# A nanobody against a putative Hamiltosporidium N-acetyltransferase

The target was a putative N-acetyltransferase from Hamiltosporidium: MEYENKIIFEHTSIKNILEMIKIDKLIYPLKYRKTFYGQLCNSQVKHGYLFLLDQKYIGCCSYEIDKECSNAYIMTFGIVNTFRRKGIGKICLEKLEKKLLNEFGIPIFRLHVQTSNSEALSFYKKNGYEVIKIEESYYRNILPKSAYFLEKSFLI

The starting nanobody, numbered sequentially like the target, was: QVQLVESGGGLVQAGGSLRLSCTASGRTSSIKMNAWFRQAPGKEREFLATVLIASDSTYYMDSVKGRFTISRDKGKNTVYLQMDSLKPEDTAVYYCTALVKIGSYKKYWGQGTQVTVSS

Structure prediction before any mutation:
Amino acid sequence: MEYENKIIFEHTSIKNILEMIKIDKLIYPLKYRKTFYGQLCNSQVKHGYLFLLDQKYIGCCSYEIDKECSNAYIMTFGIVNTFRRKGIGKICLEKLEKKLLNEFGIPIFRLHVQTSNSEALSFYKKNGYEVIKIEESYYRNILPKSAYFLEKSFLI
Amino acid sequence: QVQLVESGGGLVQAGGSLRLSCTASGRTSSIKMNAWFRQAPGKEREFLATVLIASDSTYYMDSVKGRFTISRDKGKNTVYLQMDSLKPEDTAVYYCTALVKIGSYKKYWGQGTQVTVSS
Repeated sequence: MEYENKIIFEHTSIKNILEMIKIDKLIYPLKYRKTFYGQLCNSQVKHGYLFLLDQKYIGCCSYEIDKECSNAYIMTFGIVNTFRRKGIGKICLEKLEKKLLNEFGIPIFRLHVQTSNSEALSFYKKNGYEVIKIEESYYRNILPKSAYFLEKSFLI
Repeated sequence: QVQLVESGGGLVQAGGSLRLSCTASGRTSSIKMNAWFRQAPGKEREFLATVLIASDSTYYMDSVKGRFTISRDKGKNTVYLQMDSLKPEDTAVYYCTALVKIGSYKKYWGQGTQVTVSS
């Protein structure tokens, strides 16, 4: 509530994509490929946002809309460590979900969480996501390879 | 297996109104969401409005908010799009959709109805 009206979403573009790469390096141990970031600048189905608070980039996300425009897959979502545990992650997630429902009519949101990542699992479950299944060999190059597949639906 | 049939399209002058209807048949009790989309020549299909069946909540794209109204008649398996204050840029083929859960989610589309708004 404190930050709800102060957080601004900035769509990724050629002008700001380097800022997203910097934020991702602070949040994730993995480096995503250059083609991943290129798609966020010019794809009709893959999108990214930078989260701004007081003119500072505090996090970012990326998502893909399915061909039928019925669901969105959240590929990445994260808040810089110094801004975590202040409710900012919940605010950004809710803003993303509402934005996608209002702009694309998308009522279903899906993502994977590595089975070792109990903090992320707890975060999404508290925000209305349910574990649908476990995929035992989801990741190719990291351990554990298994992931929870999570879904939130506004249709229930 | 759900079939959707749109009707109510046609030619109208700018500033005018039209009401589109979409009647569903088949497994209509499994419909979870109805929506309207449109596609103008040479453009991508775009979302307009939706109604969520369980909550009766409605959502609109910004450019039609206040001008378009989605509603439904539960007894007739029909969803409507009331379009007021029409503009030439509203010219498009209008499609209704139904999102159905029978095990998994599947989206069904009508064949579309043409709306032409003259200046």

Every structure, and every verdict on binding, came from computation rather than measurement.

## CDR3 and CDR1 around the target's L155

We began with Y105K in the binder's CDR3, where the tyrosine lay against the target's I108 and L155. Incorporating it was predicted to cut affinity sharply. No reliable pose emerged, plausibly because a charged, flexible lysine covered those greasy side chains less well than a ring.

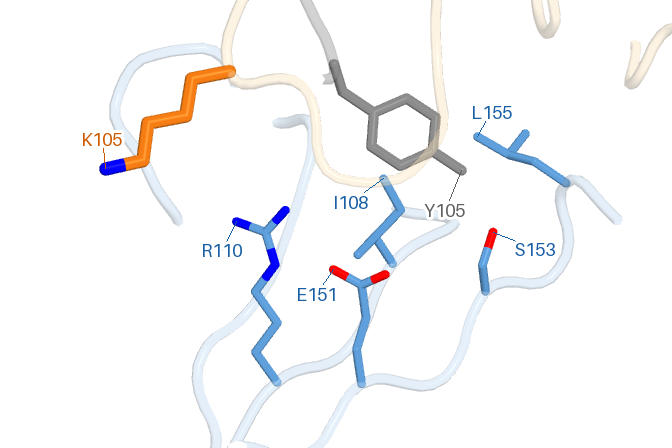
Y105K, overlaid on the earlier pose, near target I108 and L155, with the old side chain gray, the new one orange and target residues blue. The close-ups each come from a single predicted structure, whose polar contacts are dashed; the text goes by what most predictions agree on, which may be fewer bonds.

The next step paired Y105F, at that same ring, with M33F in CDR1, whose methionine touched target P107 and L155. Relative to the reference, still the starting design, this was modelled as a far poorer binder. Its pose was uncertain, so contacts could not tell us whether the missing hydroxyl or the added bulk mattered.

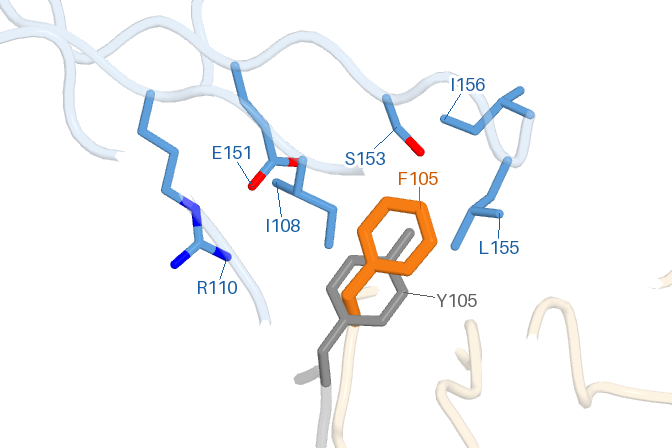
Y105F near target I108, R110 and L155.

Then came A54W, L99N and K107T. Binder A54 grazed target L155 and I156, L99 rested on S70 and L155, and K107 hydrogen-bonded to the backbone of E68. In the prediction, the trio seemed to hurt binding badly. No dependable pose was found, and no replacement could be singled out.

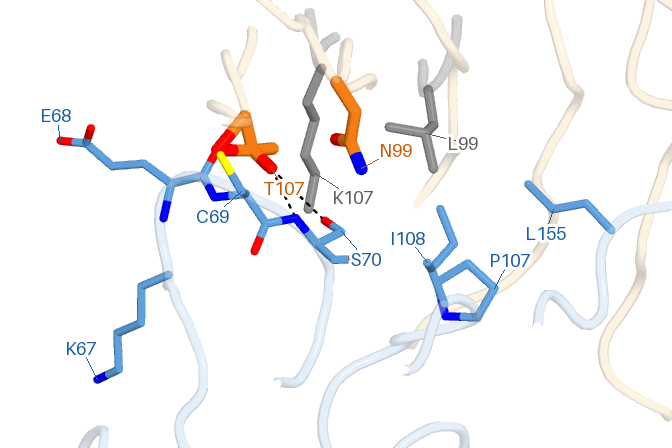
K107T and L99N near target E68, S70 and L155.

K32E and L99Q each replaced a binder side chain touching target L155. Compared with the reference, they were predicted to reduce affinity greatly. The binder again had no convincing placement; perhaps these polar groups suited the leucine's surroundings poorly.

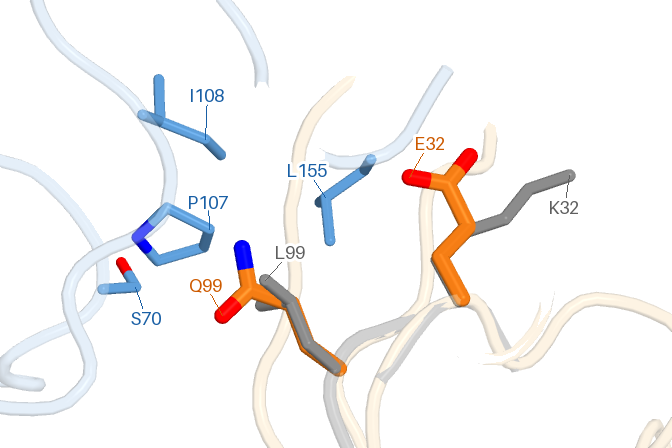
L99Q and K32E, overlaid on the earlier pose, near target S70, P107 and L155.

## The target's E68 loop and the patch around P107

K107R changed only the CDR3 lysine that leaned on target E68 and bonded to its backbone. Given this replacement, we would expect improved binding, and it became the reference. The arginine hydrogen-bonded to the backbones of both E68 and C69, although binder L99 lost touch with L155. Its broad guanidinium group probably bridged neighbouring carbonyls better than lysine's amine.

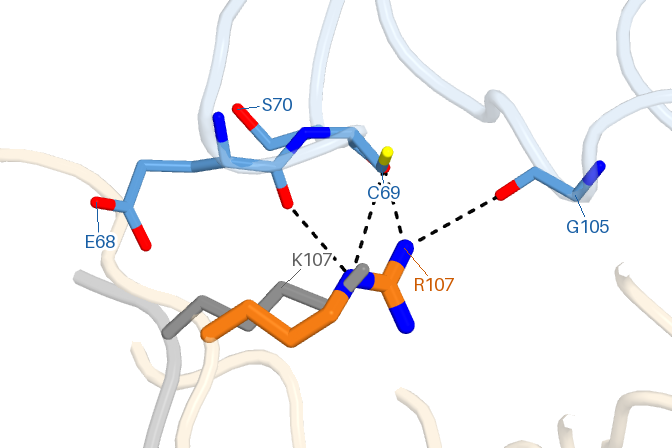
K107R beside target E68, C69 and S70.

K32Q removed the charge from a CDR1 side chain resting on target L155. Incorporating it left predicted affinity about the same, and the reference stood. Glutamine kept the contact, suggesting that the positive charge was dispensable.

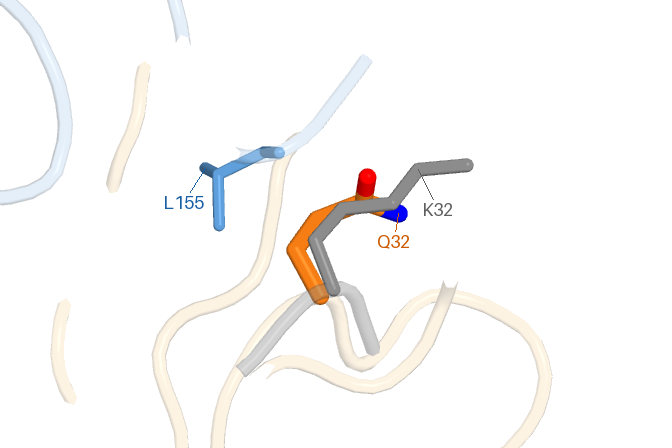
K32Q beside target L155.

The following step combined K32T and L99Y, where the lysine touched target L155 and the leucine S70. Relative to the reference, the result was a much poorer binder in the model. It docked differently, with T32 only brushing target E68 and C69, and Y99 bonding to the backbone of target F104. A shorter side chain at one site or a bulkier one at the other may have unseated it.

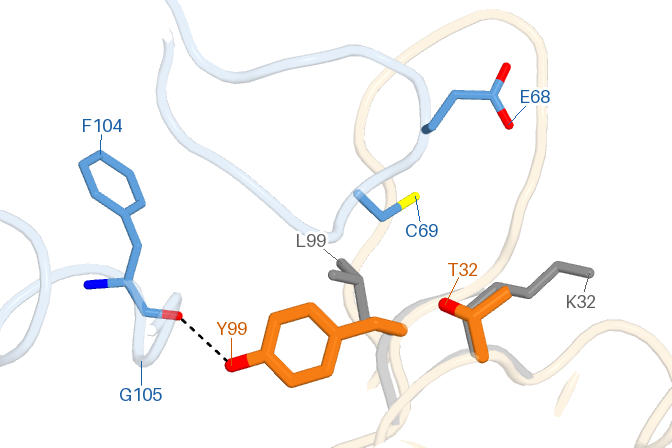
L99Y and K32T, with the old binder overlaid on the new pose, near target E68, C69 and F104.

M33F returned, now with Y59N in CDR2. The methionine touched target G105, P107 and L155, and the tyrosine L101. The pair seemed very harmful to predicted binding. Yet F33 reached target L101, P107 and L155, N59 met L101 and N102, and binder L99 traded S70 for L155. These contacts did not explain the drop, though M33F had now featured in two heavy losses.

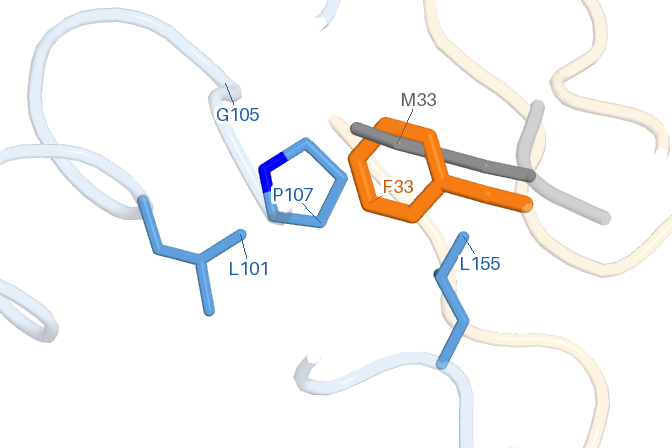
M33F among target L101, G105, P107 and L155.

## CDR2 and the neighbouring loops

A54L enlarged the CDR2 alanine that skimmed target L155 and I156, while S104D changed a CDR3 serine with no lasting contact. Compared with the reference, they were predicted to enhance affinity, and both were carried forward. L54 settled against target I156, and D104 formed a salt bridge with target R110. Either the hydrophobic contact or the charge pairing could have supplied the gain.

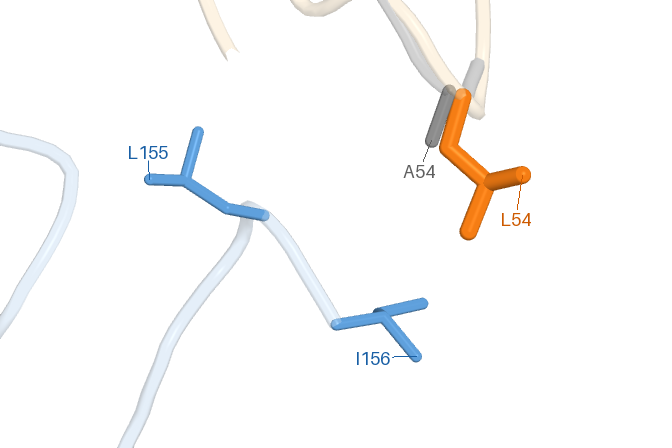
A54L beside target L155 and I156.

Next were K32E, M33A and R107K. Binder K32 touched target L155, M33 lay over G105, P107 and L155, and R107 held the backbone of E68 and C69. Given these replacements, the model expected greatly diminished binding. The pose shifted: E32 and A33 made no persistent contact, K107 merely grazed target F104 and G105, and binder L54 left I156. Giving up the arginine's hydrogen bonds probably contributed, though the glutamate was also suspect.

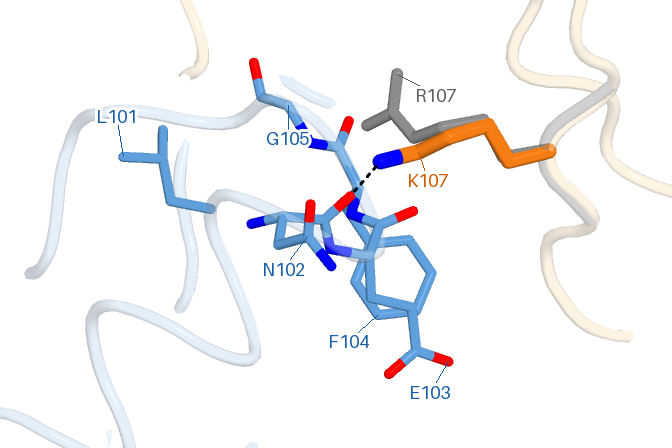
R107K, with the old binder overlaid on the new pose, near target E103, F104 and G105.

Another step joined K32Q and M33A, both at residues touching target L155, with S57D at a CDR2 serine that had no stable partner. Incorporating them raised predicted affinity, giving a new reference with all three. Q32 stayed on L155, A33 only just reached it, D57 found no partner, and binder L99 gained target P107. Trimming the methionine may have let the leucine settle, but that replacement was not isolated.

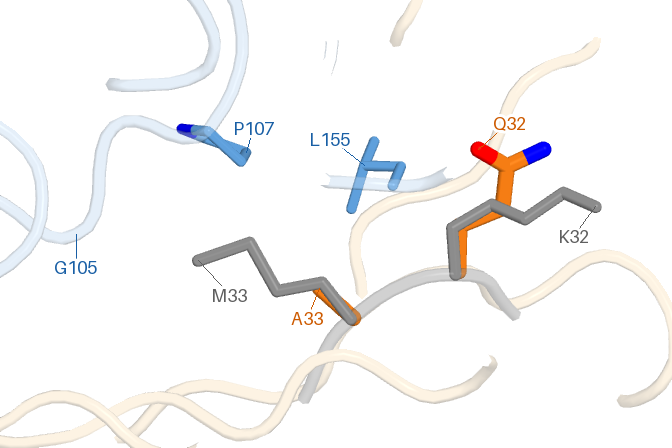
M33A and K32Q near target G105, P107 and L155.

## CDR3 and the target's C-terminal end

L99I and Y105V altered the CDR3 leucine on target S70 and P107 and the tyrosine on I108 and L155. Relative to the reference, they made a poorer predicted binder. I99 kept only P107, and V105 only I108. Binder R107 gained a bond to target G105, but its own backbone let go of E68, and framework M61 lost its backbone bond with target N102. The beta-branched side chains probably lacked the shape or reach of the originals.

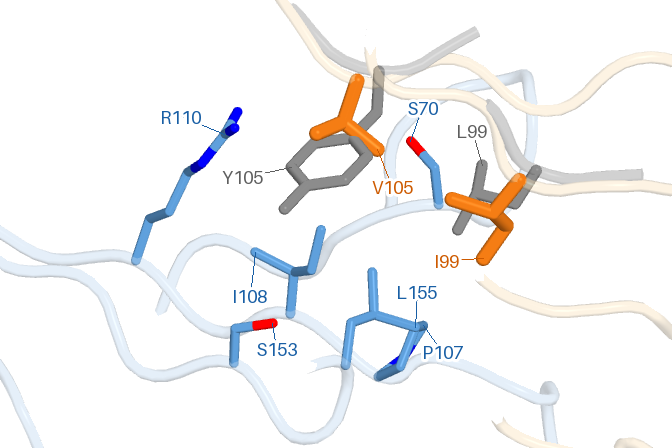
Y105V and L99I near target S70, P107, I108 and L155.

R107W replaced the arginine bonded to target E68 and C69. In the model, it seemed to damage binding severely. Tryptophan bonded to the C69 backbone and rested on S70, and binder L99 regained L155, but the bonds to E68 vanished. A rigid, neutral indole apparently could not match guanidinium along this loop.

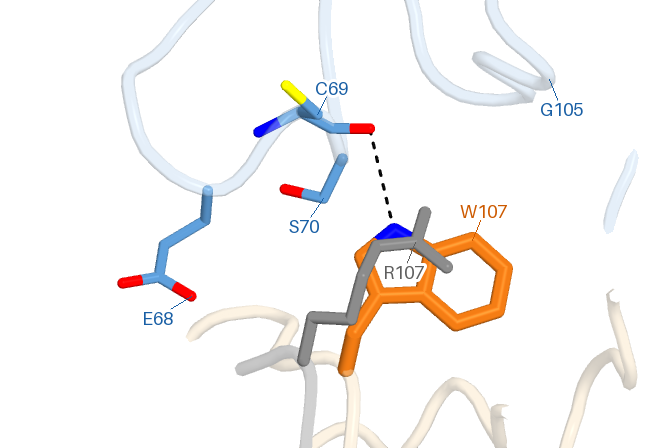
R107W beside target E68, C69 and S70.

Q32K, L54V and D56G changed binder residues touching, respectively, target L155, target I156 and nothing consistently. Compared with the reference, they were predicted to roughly preserve affinity, and were not kept. K32 retained L155, V54 only skimmed L155 and I156, and G56 remained free. Close contact with I156 therefore looked optional, unless another replacement compensated.

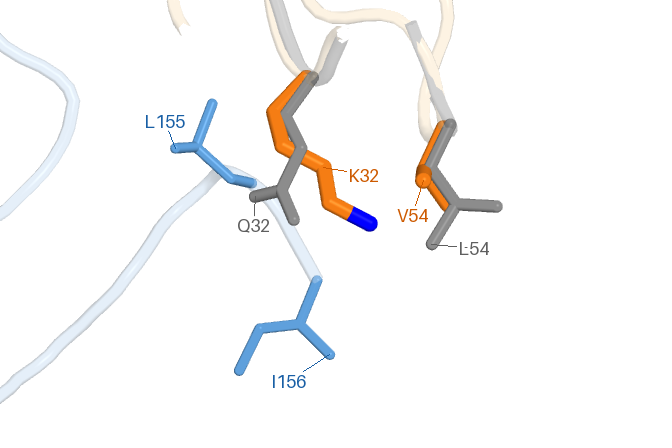
L54V and Q32K beside target L155 and I156.

L52F and R107L replaced the CDR2 leucine on target F154 and the arginine on E68 and C69. Given this pair, the model expected much weaker binding. F52 moved to target P107 and L155, L107 kept only a backbone-to-backbone bond with E68, and binder M61 lost N102. Leucine's side chain cannot donate hydrogen bonds, a likely cost, though the phenylalanine may have shared the blame.

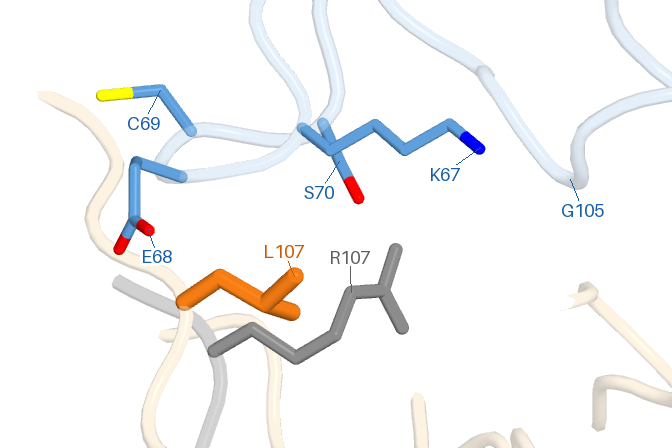
R107L beside target E68, C69 and S70.

## The whole interface

The best design carried K32Q, M33A, A54L, S57D, S104D and K107R. It was predicted to bind far better than the start, with a confidently modelled interface.

Its sequence was: QVQLVESGGGLVQAGGSLRLSCTASGRTSSIQANAWFRQAPGKEREFLATVLILSDDTYYMDSVKGRFTISRDKGKNTVYLQMDSLKPEDTAVYYCTALVKIGDYKRYWGQGTQVTVSS

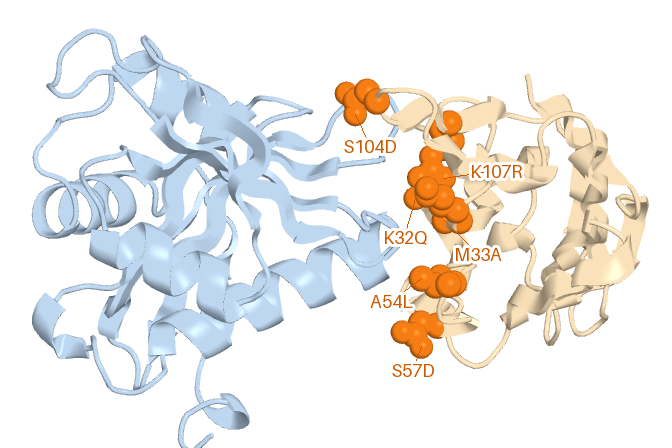
The final complex, with the target pale blue, the binder pale orange and side chains that differ from the start as orange spheres.

So what did the predictions favor? The clearest preference was arginine at binder position 107, donating hydrogen bonds to the target's E68 and C69 backbone. Lysine did less well, and tryptophan much less.

They also favored hydrophobic cover: binder Y105 on target I108 and L155, L99 on S70 and P107, and L52 on F154. Binder position 32 took lysine or glutamine against L155, and 33 could be as small as alanine. Aspartate at 104, facing target R110, and leucine at 54, on I156, arrived together in a predicted gain, though valine seemed acceptable at 54.

Alongside these, binder F47 and Y59 covered the target's L101 to G105 stretch, M61 bonded to the N102 backbone, and E44 to target Q44. Among these residues, only Y59 was ever varied.

The predictions argued against lysine at binder position 105. More tentatively, since these came only in combinations, they disfavored glutamate or threonine at 32, phenylalanine at 33 or 52, and exchanging L99 for a polar, aromatic or beta-branched residue.